# Fitting an antibody to an acidic surface on a carrier domain

A surface that mixes carboxylates with exposed hydrophobic side chains poses a chemical problem. Covering the nonpolar groups is favorable, but it also strips water from neighboring charges, which then need new partners. The target here, a carrier domain-containing protein, presented such a surface across its helices and adjoining loops, and the binder was an antibody Fv.

Target sequence: MPFQPEEVRETVLGIIQQLAPEPERFDSAKDLNLVNDLGFHSLALLELAFAIEDDFDLPPIDEETGRGIQTTEQVLEYVLGQLAEQDELVSP

Starting Fv: VH: QVQLVQSGAEVKKPGASVKVSCKASGYTFDEYVMHWVRQAPGQGLEWMGRILPLSKYTKYAPRLQDRVTMTRDTSTSTVYMELSSLRSEDTAVYYCARGILPPHIPMDYWGQGTTVTVSS VL: DVVMTQSPLSLPVTLGQPASISCKSSQSLLRSDGKTFLNWFQQRPGQSPRRLIYEVSNRASGVPDRFSGSGSGTDFTLKISRVEAEDVGVYYCMQSTKGPLTFGQGTRLEIK

The predicted pose of the binder on its target:
Amino acid sequence: MPFQPEEVRETVLGIIQQLAPEPERFDSAKDLNLVNDLGFHSLALLELAFAIEDDFDLPPIDEETGRGIQTTEQVLEYVLGQLAEQDELVSP
Amino acid sequence: QVQLVQSGAEVKKPGASVKVSCKASGYTFDEYVMHWVRQAPGQGLEWMGRILPLSKYTKYAPRLQDRVTMTRDTSTSTVYMELSSLRSEDTAVYYCARGILPPHIPMDYWGQGTTVTVSS
Amino acid sequence: DVVMTQSPLSLPVTLGQPASISCKSSQSLLRSDGKTFLNWFQQRPGQSPRRLIYEVSNRASGVPDRFSGSGSGTDFTLKISRVEAEDVGVYYCMQSTKGPLTFGQGTRLEIK
């Protein structure tokens, strides 16, 4: 059953908040830097990538694309794009 | 030497909860995933879920998601699995098993198993 | 869920002879990165499972070279080139390509 976009947003932001080494700065209304604002280091980013892939049954992200994702909204945009490409996202 | 030592056998009544512990030694606890797998008497293996090493983020088998909780305590190198609202079909041996991240190459070392018996 | 189906479920084998166990998945286990996470475990009587093979064909540490794995897509095989008495037990395939992780039903190997 395809995902609702708002459901995806809630899930993605929830994963980021739960995995963030410094979660006290988390604010779902802001576009936050994963490293500088939320304290994600290499292991934490690896866990985030895996958690996202696992929860949404997505193929592994290639390394170049992953390096281009630095913020919470960029993670969401990536996930939405992947789900839409797989026809797993409800269109408005 | 990697070791996973689990808590002792439990006898429970339907509707109760059980919490099984798995104490790890011989490796860097915070770098490895922990899985839980159960085996009902005379049956095969059923994956229950896993908990990530740093974030403690969990994923559970859909059949158990409403009843299972996994936690980890870095200070004691121990992982816990709690199963609530027990039924007779939850009678099984419960195993912890270590995996690497990403957890696609799983379960290289296993605990000795904990027998949980649910009977009225 | 990916259903893993093993055959045979019971495998009597003459000591010293080869044994072969089939495992079939309800979906392809091939990932977009070209990897396939099909694993084999051995459970001797009264013991915890032990990993034999990971990623289709890689032997885990300490596993004798008489054990080998092969296959692709949906069809996989565990082979024992010369069965020994210590090989008695139940063998499980398991896929870790897709969540939830799923095991085959098990194949009980016996010496006849």
């Amino acid at each position: 059953m395809p995902f609702q976009p708002e459901e995806v947003r809630e899930t993605v932001l929830g994963i980021i908040q739960q995995l963030a080494p410094e979660p006290e700065r988390f604010d779902s209304a802001k576009d936050l830097n994963l490293v500088n604002d939320l304290g994600f280091h290499s292991l934490a980013l690896l866990e985030l990538a895996f958690a996202i892939e696992d929860d949404f049954d997505l193929p592994p992200i290639d390394e170049e694309t992953g390096r281009g994702i630095q913020t919470t909204e960029q993670v969401l945009e990536y996930v939405l794009g992947q789900l839409a490409e797989q026809d797993e996202l409800v269109s408005p | 030497q990697v070791q996973l030592v689990q808590s002792g056998a439990e006898v429970k009544k339907p509707g109760a909860s059980v919490k099984v512990s798995c104490k790890a030694s011989g490796y860097t606890f915070d770098e490895y995933v922990m899985h839980w797998v159960r085996q009902a008497p005379g049956q095969g293996l059923e994956w229950m879920g896993r908990i990530l090493p740093l974030s403690k983020y969990t994923k559970y088998a859909p059949r158990l998601q409403d009843r299972v909780t996994m936690t980890r305590d870095t200070s004691t190198s121990t992982v816990y699995m709690e199963l609530s609202s027990l039924r007779s079909e939850d009678t099984a041996v419960y195993y912890c098993a270590r995996g690497i991240l990403p957890p696609h190459i799983p379960m290289d070392y296993w605990g000795q198993g904990t027998t949980v018996t649910v009977s009225s | 869920d990916v259903v893993m189906t093993q055959s045979p479920l019971s495998l009597p084998v003459t000591l010293g002879q080869p044994a072969s166990i089939s495992c079939k998945s309800s979906q392809s286990l091939l990932r977009s990165d070209g990897k396939t996470f099909l694993n084999w475990f051995q459970q001797r009587p009264g013991q915890s499972p032990r990993r034999l093979i990971y990623e289709v064909s890689n032997r885990a540490s300490g596993v004798p070279d008489r054990f080998s794995g092969s296959g692709s897509g949906t069809d996989f095989t565990l082979k024992i080139s010369r069965v020994e008495a210590e090989d008695v037990g139940v063998y499980y395939c398991m896929q870790s390509t897709k969540g939830p992780l799923t095991f085959g039903q098990g194949t009980r190997l016996e010496i006849k």

All structures and binding outcomes were computed rather than measured. Residues were numbered sequentially along each chain, not by an antibody convention. Each mutant was compared with the parent sequence, meaning the best design up to that point.

## 1. Heavy-chain R50Q/Y57N

For heavy-chain R50Q/Y57N, the predicted outcome was a large loss of affinity. In the parent's CDR-H2, R50 formed a salt bridge with target D54, while Y57 lay against target Q18, L19 and A51 and hydrogen-bonded to D55. The mutant could not be placed reliably on the target. Losing a charge and an aromatic ring plausibly removed two supports at once, though their shares could not be separated. The parent was kept.

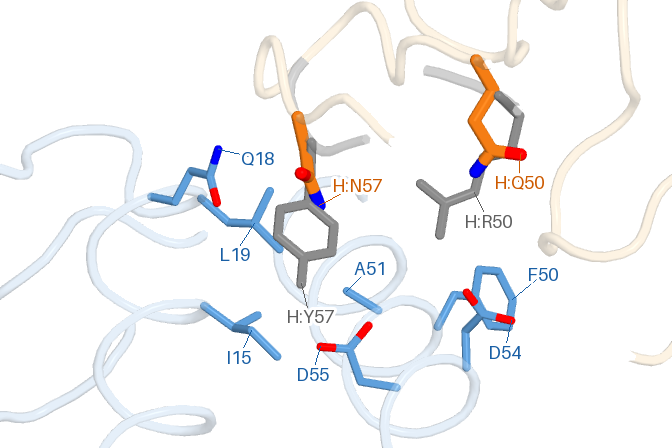
Heavy-chain R50Q/Y57N near target Q18, L19, A51, D54 and D55, with old side chains gray, new ones orange and target residues blue. Here and below, any dashes link polar atoms that lie close in one sampled model; the discussion ignores those that don't recur across predictions.

## 2. Heavy-chain D30L

The model indicated that heavy-chain D30L strengthened the interface. This CDR-H1 residue only grazed target L43 as aspartate, and L43 and E47 as leucine. Elsewhere, heavy-chain H104 gained a hydrogen bond to target E53, and heavy-chain P53 lost its packing against target E47. The faint local contacts explained little, but removing a negative charge near an acidic surface may have eased repulsion. This mutant became the parent sequence.

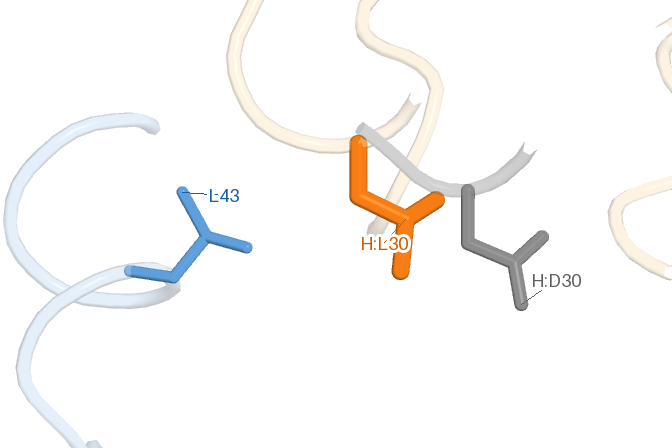
Heavy-chain D30L beside target L43.

## 3. Heavy-chain L52R/Y57F

In the heavy-chain L52R/Y57F mutant, predicted recognition of the target was far poorer. Heavy-chain L52 had rested on target E47 and F50, and heavy-chain Y57 had hydrogen-bonded to target D55. No dependable binding geometry emerged for the mutant. Arginine may have fitted badly against the target's aromatic ring, and phenylalanine lacked tyrosine's hydroxyl, but neither could be blamed alone. Both were dropped.

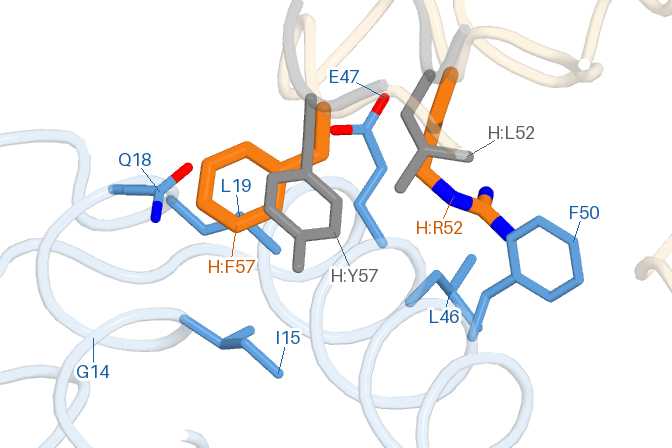
Heavy-chain L52R/Y57F superimposed on the parent's pose, near target Q18, L19, E47 and F50.

## 4. Heavy-chain Y57M

Heavy-chain Y57M gave a predicted loss of affinity. Methionine kept contact with target Q18 and L19 and reached I15, but gave up A51 and the hydrogen bond to D55. The bond between heavy-chain H104 and target E53 also disappeared. Tyrosine probably suited this spot because it offered both a broad packing face and a polar tip. It stayed in the parent sequence.

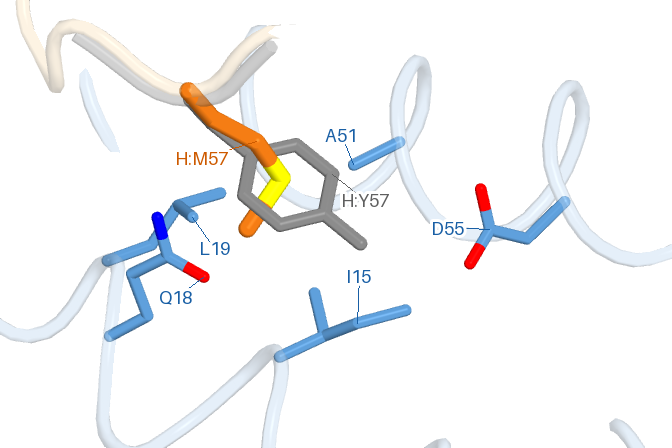
Heavy-chain Y57M among target I15, Q18, L19, A51 and D55.

## 5. Light-chain G99K

According to the model, light-chain G99K strengthened the interface. Glycine at this CDR-L3 position offered only a backbone hydrogen bond to target D57. Lysine lay against target D54 and formed salt bridges with both D54 and D57, so charge complementarity was the likely benefit. Heavy-chain Y57 and L101 also gained packing against target I15 and L46, respectively. The substitution was carried forward.

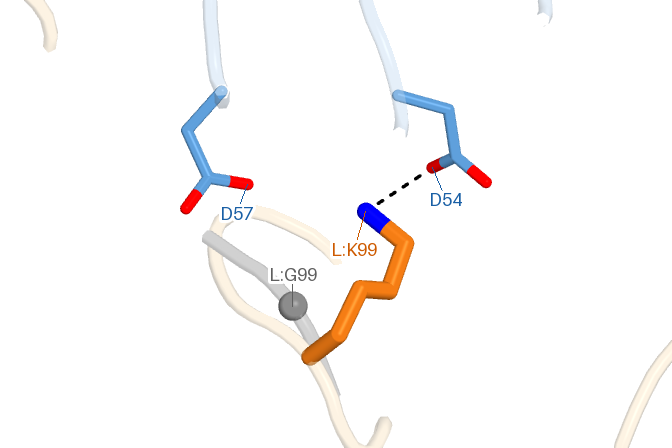
Light-chain G99K with target D54 and D57.

## 6. Heavy-chain G99Q/P102G

With heavy-chain G99Q/P102G, recognition was predicted to be better. Within CDR-H3, G99 had made no consistent contact, whereas glutamine reached target F50. In the same loop, P102 had packed against target L46, which glycine only brushed. Light-chain K98 and K99 also gained contacts with target D57, through packing and a backbone hydrogen bond respectively. Better coverage of target F50, a more flexible loop, or both could have accounted for the gain. The pair entered the parent sequence together.

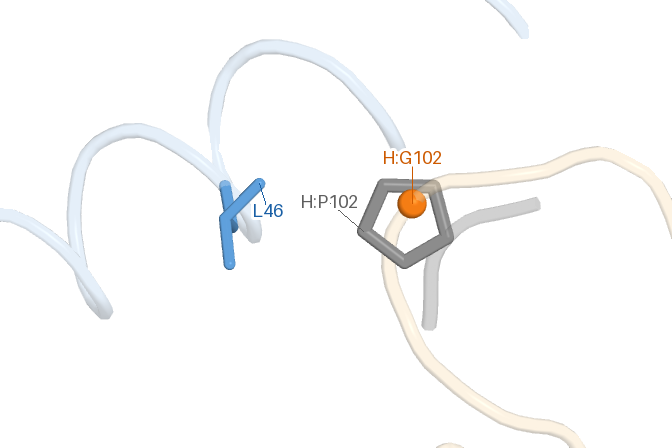
Heavy-chain P102G beside target L46.

## 7. Light-chain F37Y

For light-chain F37Y, the prediction was a gain of affinity. Phenylalanine in CDR-L1 had skimmed target P60, and tyrosine made similarly light contact with P59 and P60. Heavy-chain L52 gained packing against target A51, while light-chain K99 lost its salt bridge to target D57. These mixed changes did not clearly explain the improvement, and the new hydroxyl showed no hydrogen bond to the target. The substitution was retained.

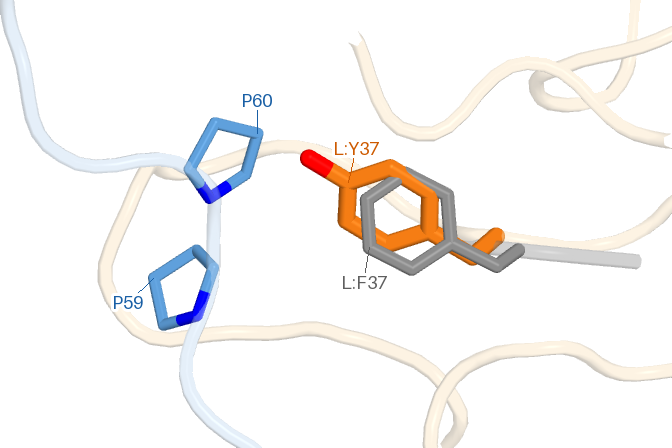
Light-chain F37Y near target P59 and P60.

## 8. Heavy-chain K59R

In the model, heavy-chain K59R left the interface about as strong as before. Lysine at this CDR-H2 position hardly reached target D54 and D55 in the parent. Arginine hydrogen-bonded to the backbone of target D54 and formed a salt bridge with D55. The cost of desolvating and ordering these groups may have offset the new bonds. Lysine was kept.

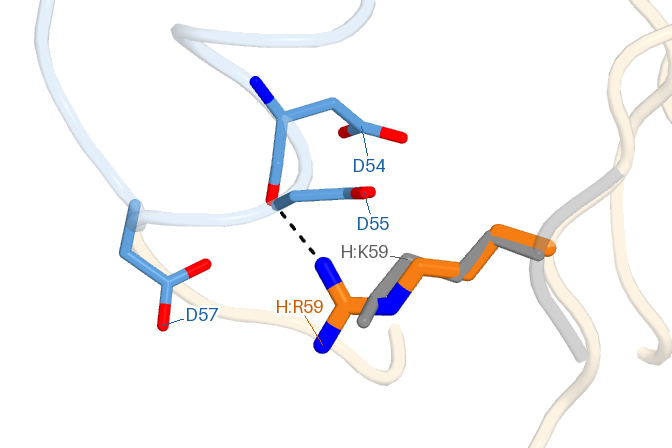
Heavy-chain K59R with target D54, D55 and D57.

## 9. Light-chain R31H/K98R

In the light-chain R31H/K98R mutant, predicted recognition was essentially unchanged. Histidine in CDR-L1 preserved arginine's packing against target L58 and P59, while its hydrogen bond moved from the backbone of target L58 to that of D57. In CDR-L3, R98 touched target D57 more lightly than lysine had, and heavy-chain K59 gained contact with target D54. The changes looked like an even trade, and neither substitution was adopted.

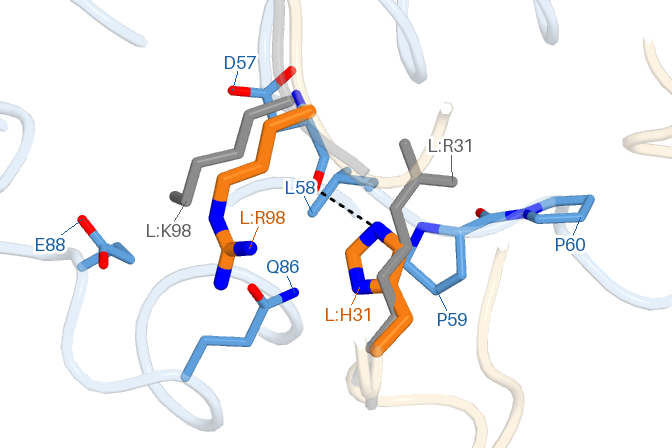
Light-chain R31H/K98R near target D57, L58, P59 and E88.

## 10. Light-chain K98R

Light-chain K98R alone produced no appreciable change in predicted affinity. Arginine maintained lysine's packing against target D57 and added a salt bridge to target E88. That ion pair may have been worth little because water competes well for charges on a surface loop. The parent sequence stood.

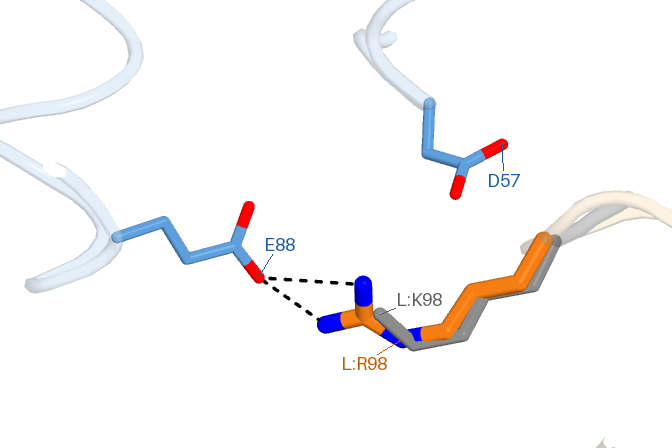
Light-chain K98R with target D57 and E88.

## 11. Light-chain K98T

The model suggested that light-chain K98T left interface strength about the same. Threonine still lay against target D57 and also hydrogen-bonded to it. Since lysine, arginine and threonine fared alike, a positive charge seemed dispensable here, even beside a carboxylate. The substitution was not carried forward.

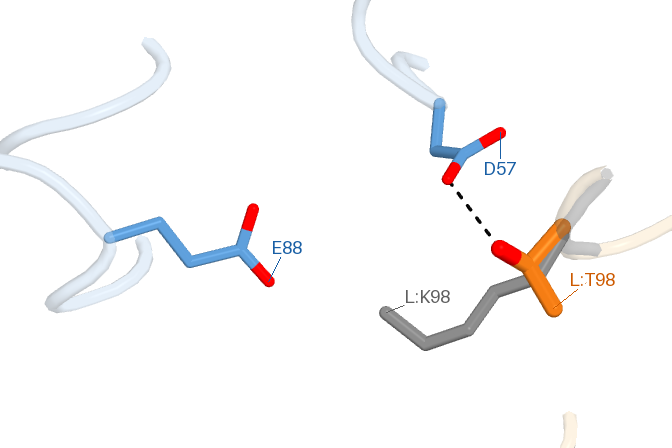
Light-chain K98T with target D57 and E88.

## 12. Heavy-chain L54K

With heavy-chain L54K, computed recognition stayed near the parent's level. Lysine in CDR-H2 retained leucine's packing against target L43 and A44 and the backbone hydrogen bond to E47. Its packing against target E47 lapsed, as did that of heavy-chain L52 against target A51. Lysine's methylene groups probably stood in for much of leucine, and the backbone bond required no particular side chain. Leucine remained.

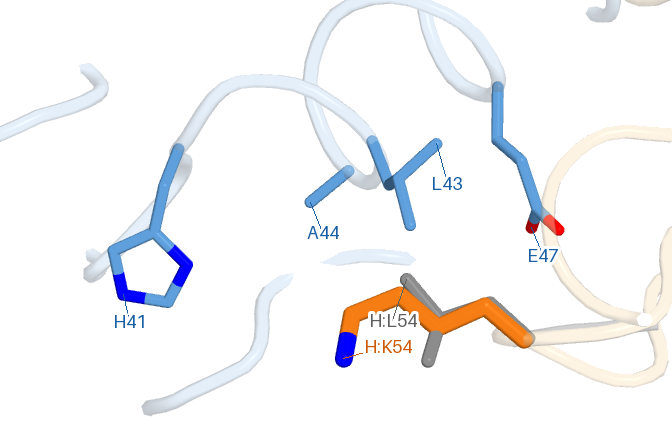
Heavy-chain L54K among target H41, L43, A44 and E47.

## 13. Heavy-chain L52D

For heavy-chain L52D, the predicted result was a severe loss of affinity. Leucine had contacted target E47, F50 and A51, and with aspartate the model found no convincing complex. A short carboxylate would be expected both to cover target F50 poorly and to repel E47. Together with the earlier double mutant carrying arginine here, this suggested a need for nonpolar bulk. The parent was kept.

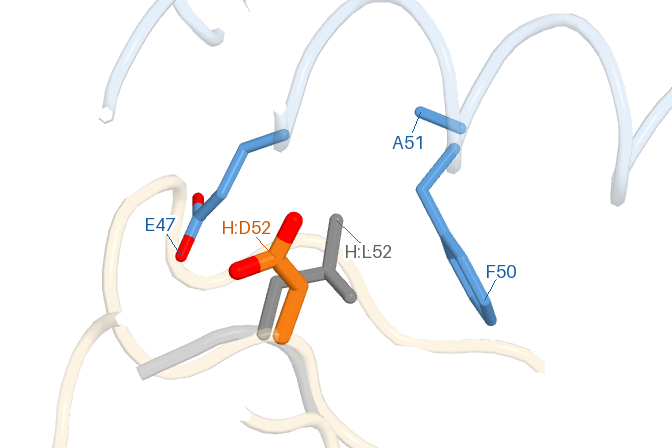
Heavy-chain L52D superimposed on the parent's pose, with target E47, F50 and A51.

## 14. Heavy-chain L30I/light-chain Y37W

The model indicated that heavy-chain L30I with light-chain Y37W weakened the interface. Isoleucine packed against target L43 and tryptophan against target P60, where their predecessors had made only glancing contact. Heavy-chain Y57 also gained target I15. However, heavy-chain H104 exchanged its packing against target E53, P59 and P60 for contact with F50. The larger indole may have displaced that histidine, although neither substitution was tested alone. Both were discarded.

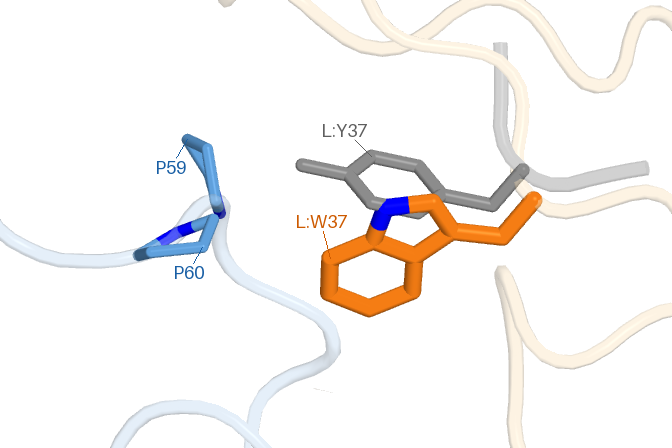
Light-chain Y37W near target P59 and P60.

## 15. Light-chain S32H/K99E

In the light-chain S32H/K99E mutant, predicted recognition was much poorer. Histidine in CDR-L1 packed against target P59 and Q86 but lacked serine's hydrogen bond to Q86. Glutamate replaced the salt bridge to target D54 with a close approach of like charges and lost the backbone bond to target D57. Heavy-chain L52, Q99 and H104 also lost packing against target A51, F50 and E53, respectively. Repulsion was a plausible cause, but a contribution from the histidine could not be excluded. Neither substitution was kept.

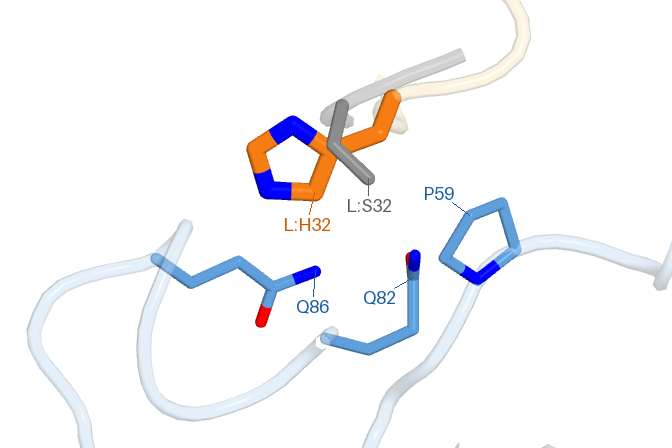
Light-chain S32H with target P59, Q82 and Q86.

## The resulting design and the target's preferences

The best design was mutant 7, which carried heavy-chain D30L/G99Q/P102G and light-chain F37Y/G99K. Its interface was modelled with confidence, and its predicted binding was far better than that of the starting Fv.

Final Fv: VH: QVQLVQSGAEVKKPGASVKVSCKASGYTFLEYVMHWVRQAPGQGLEWMGRILPLSKYTKYAPRLQDRVTMTRDTSTSTVYMELSSLRSEDTAVYYCARQILGPHIPMDYWGQGTTVTVSS VL: DVVMTQSPLSLPVTLGQPASISCKSSQSLLRSDGKTYLNWFQQRPGQSPRRLIYEVSNRASGVPDRFSGSGSGTDFTLKISRVEAEDVGVYYCMQSTKKPLTFGQGTRLEIK

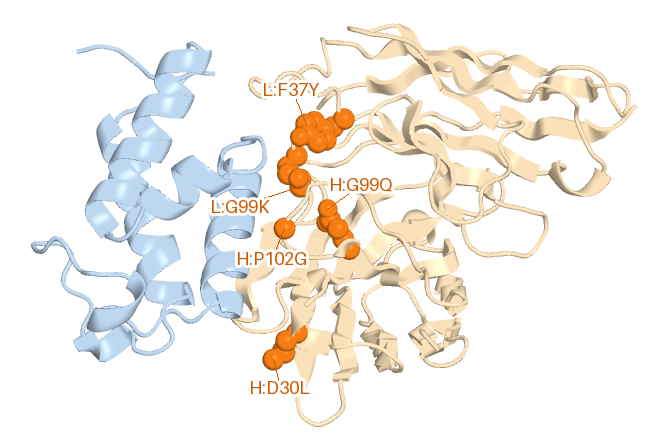
The whole final complex, with the target pale blue, the binder pale orange and side chains that differ from the start as orange spheres.

The predictions favored uncharged coverage of target F50, supplied by heavy-chain V33, L52, Q99 and L101. Beside this core, heavy-chain L54 and S55 made backbone hydrogen bonds to target E47, and a tyrosine at heavy-chain 57 spanned target L19 and D55. Positive side chains at heavy-chain 50 and light-chain 99 met target D54. Heavy-chain H104 and light-chain R31 and D33 covered the target's L58 to P60 loop, with tyrosine preferred over phenylalanine at light-chain 37.

Heavy-chain 54 and 59 and light-chain 31 and 98 tolerated the alternatives tried, and extra salt bridges brought no predicted benefit there. The predictions argued against aspartate at heavy-chain 30 or 52 and methionine at heavy-chain 57. With less certainty, because the substitutions came in pairs, they also disfavored neutralizing heavy-chain R50, placing arginine at heavy-chain 52, reversing the charge of light-chain K99 and enlarging light-chain Y37 to tryptophan.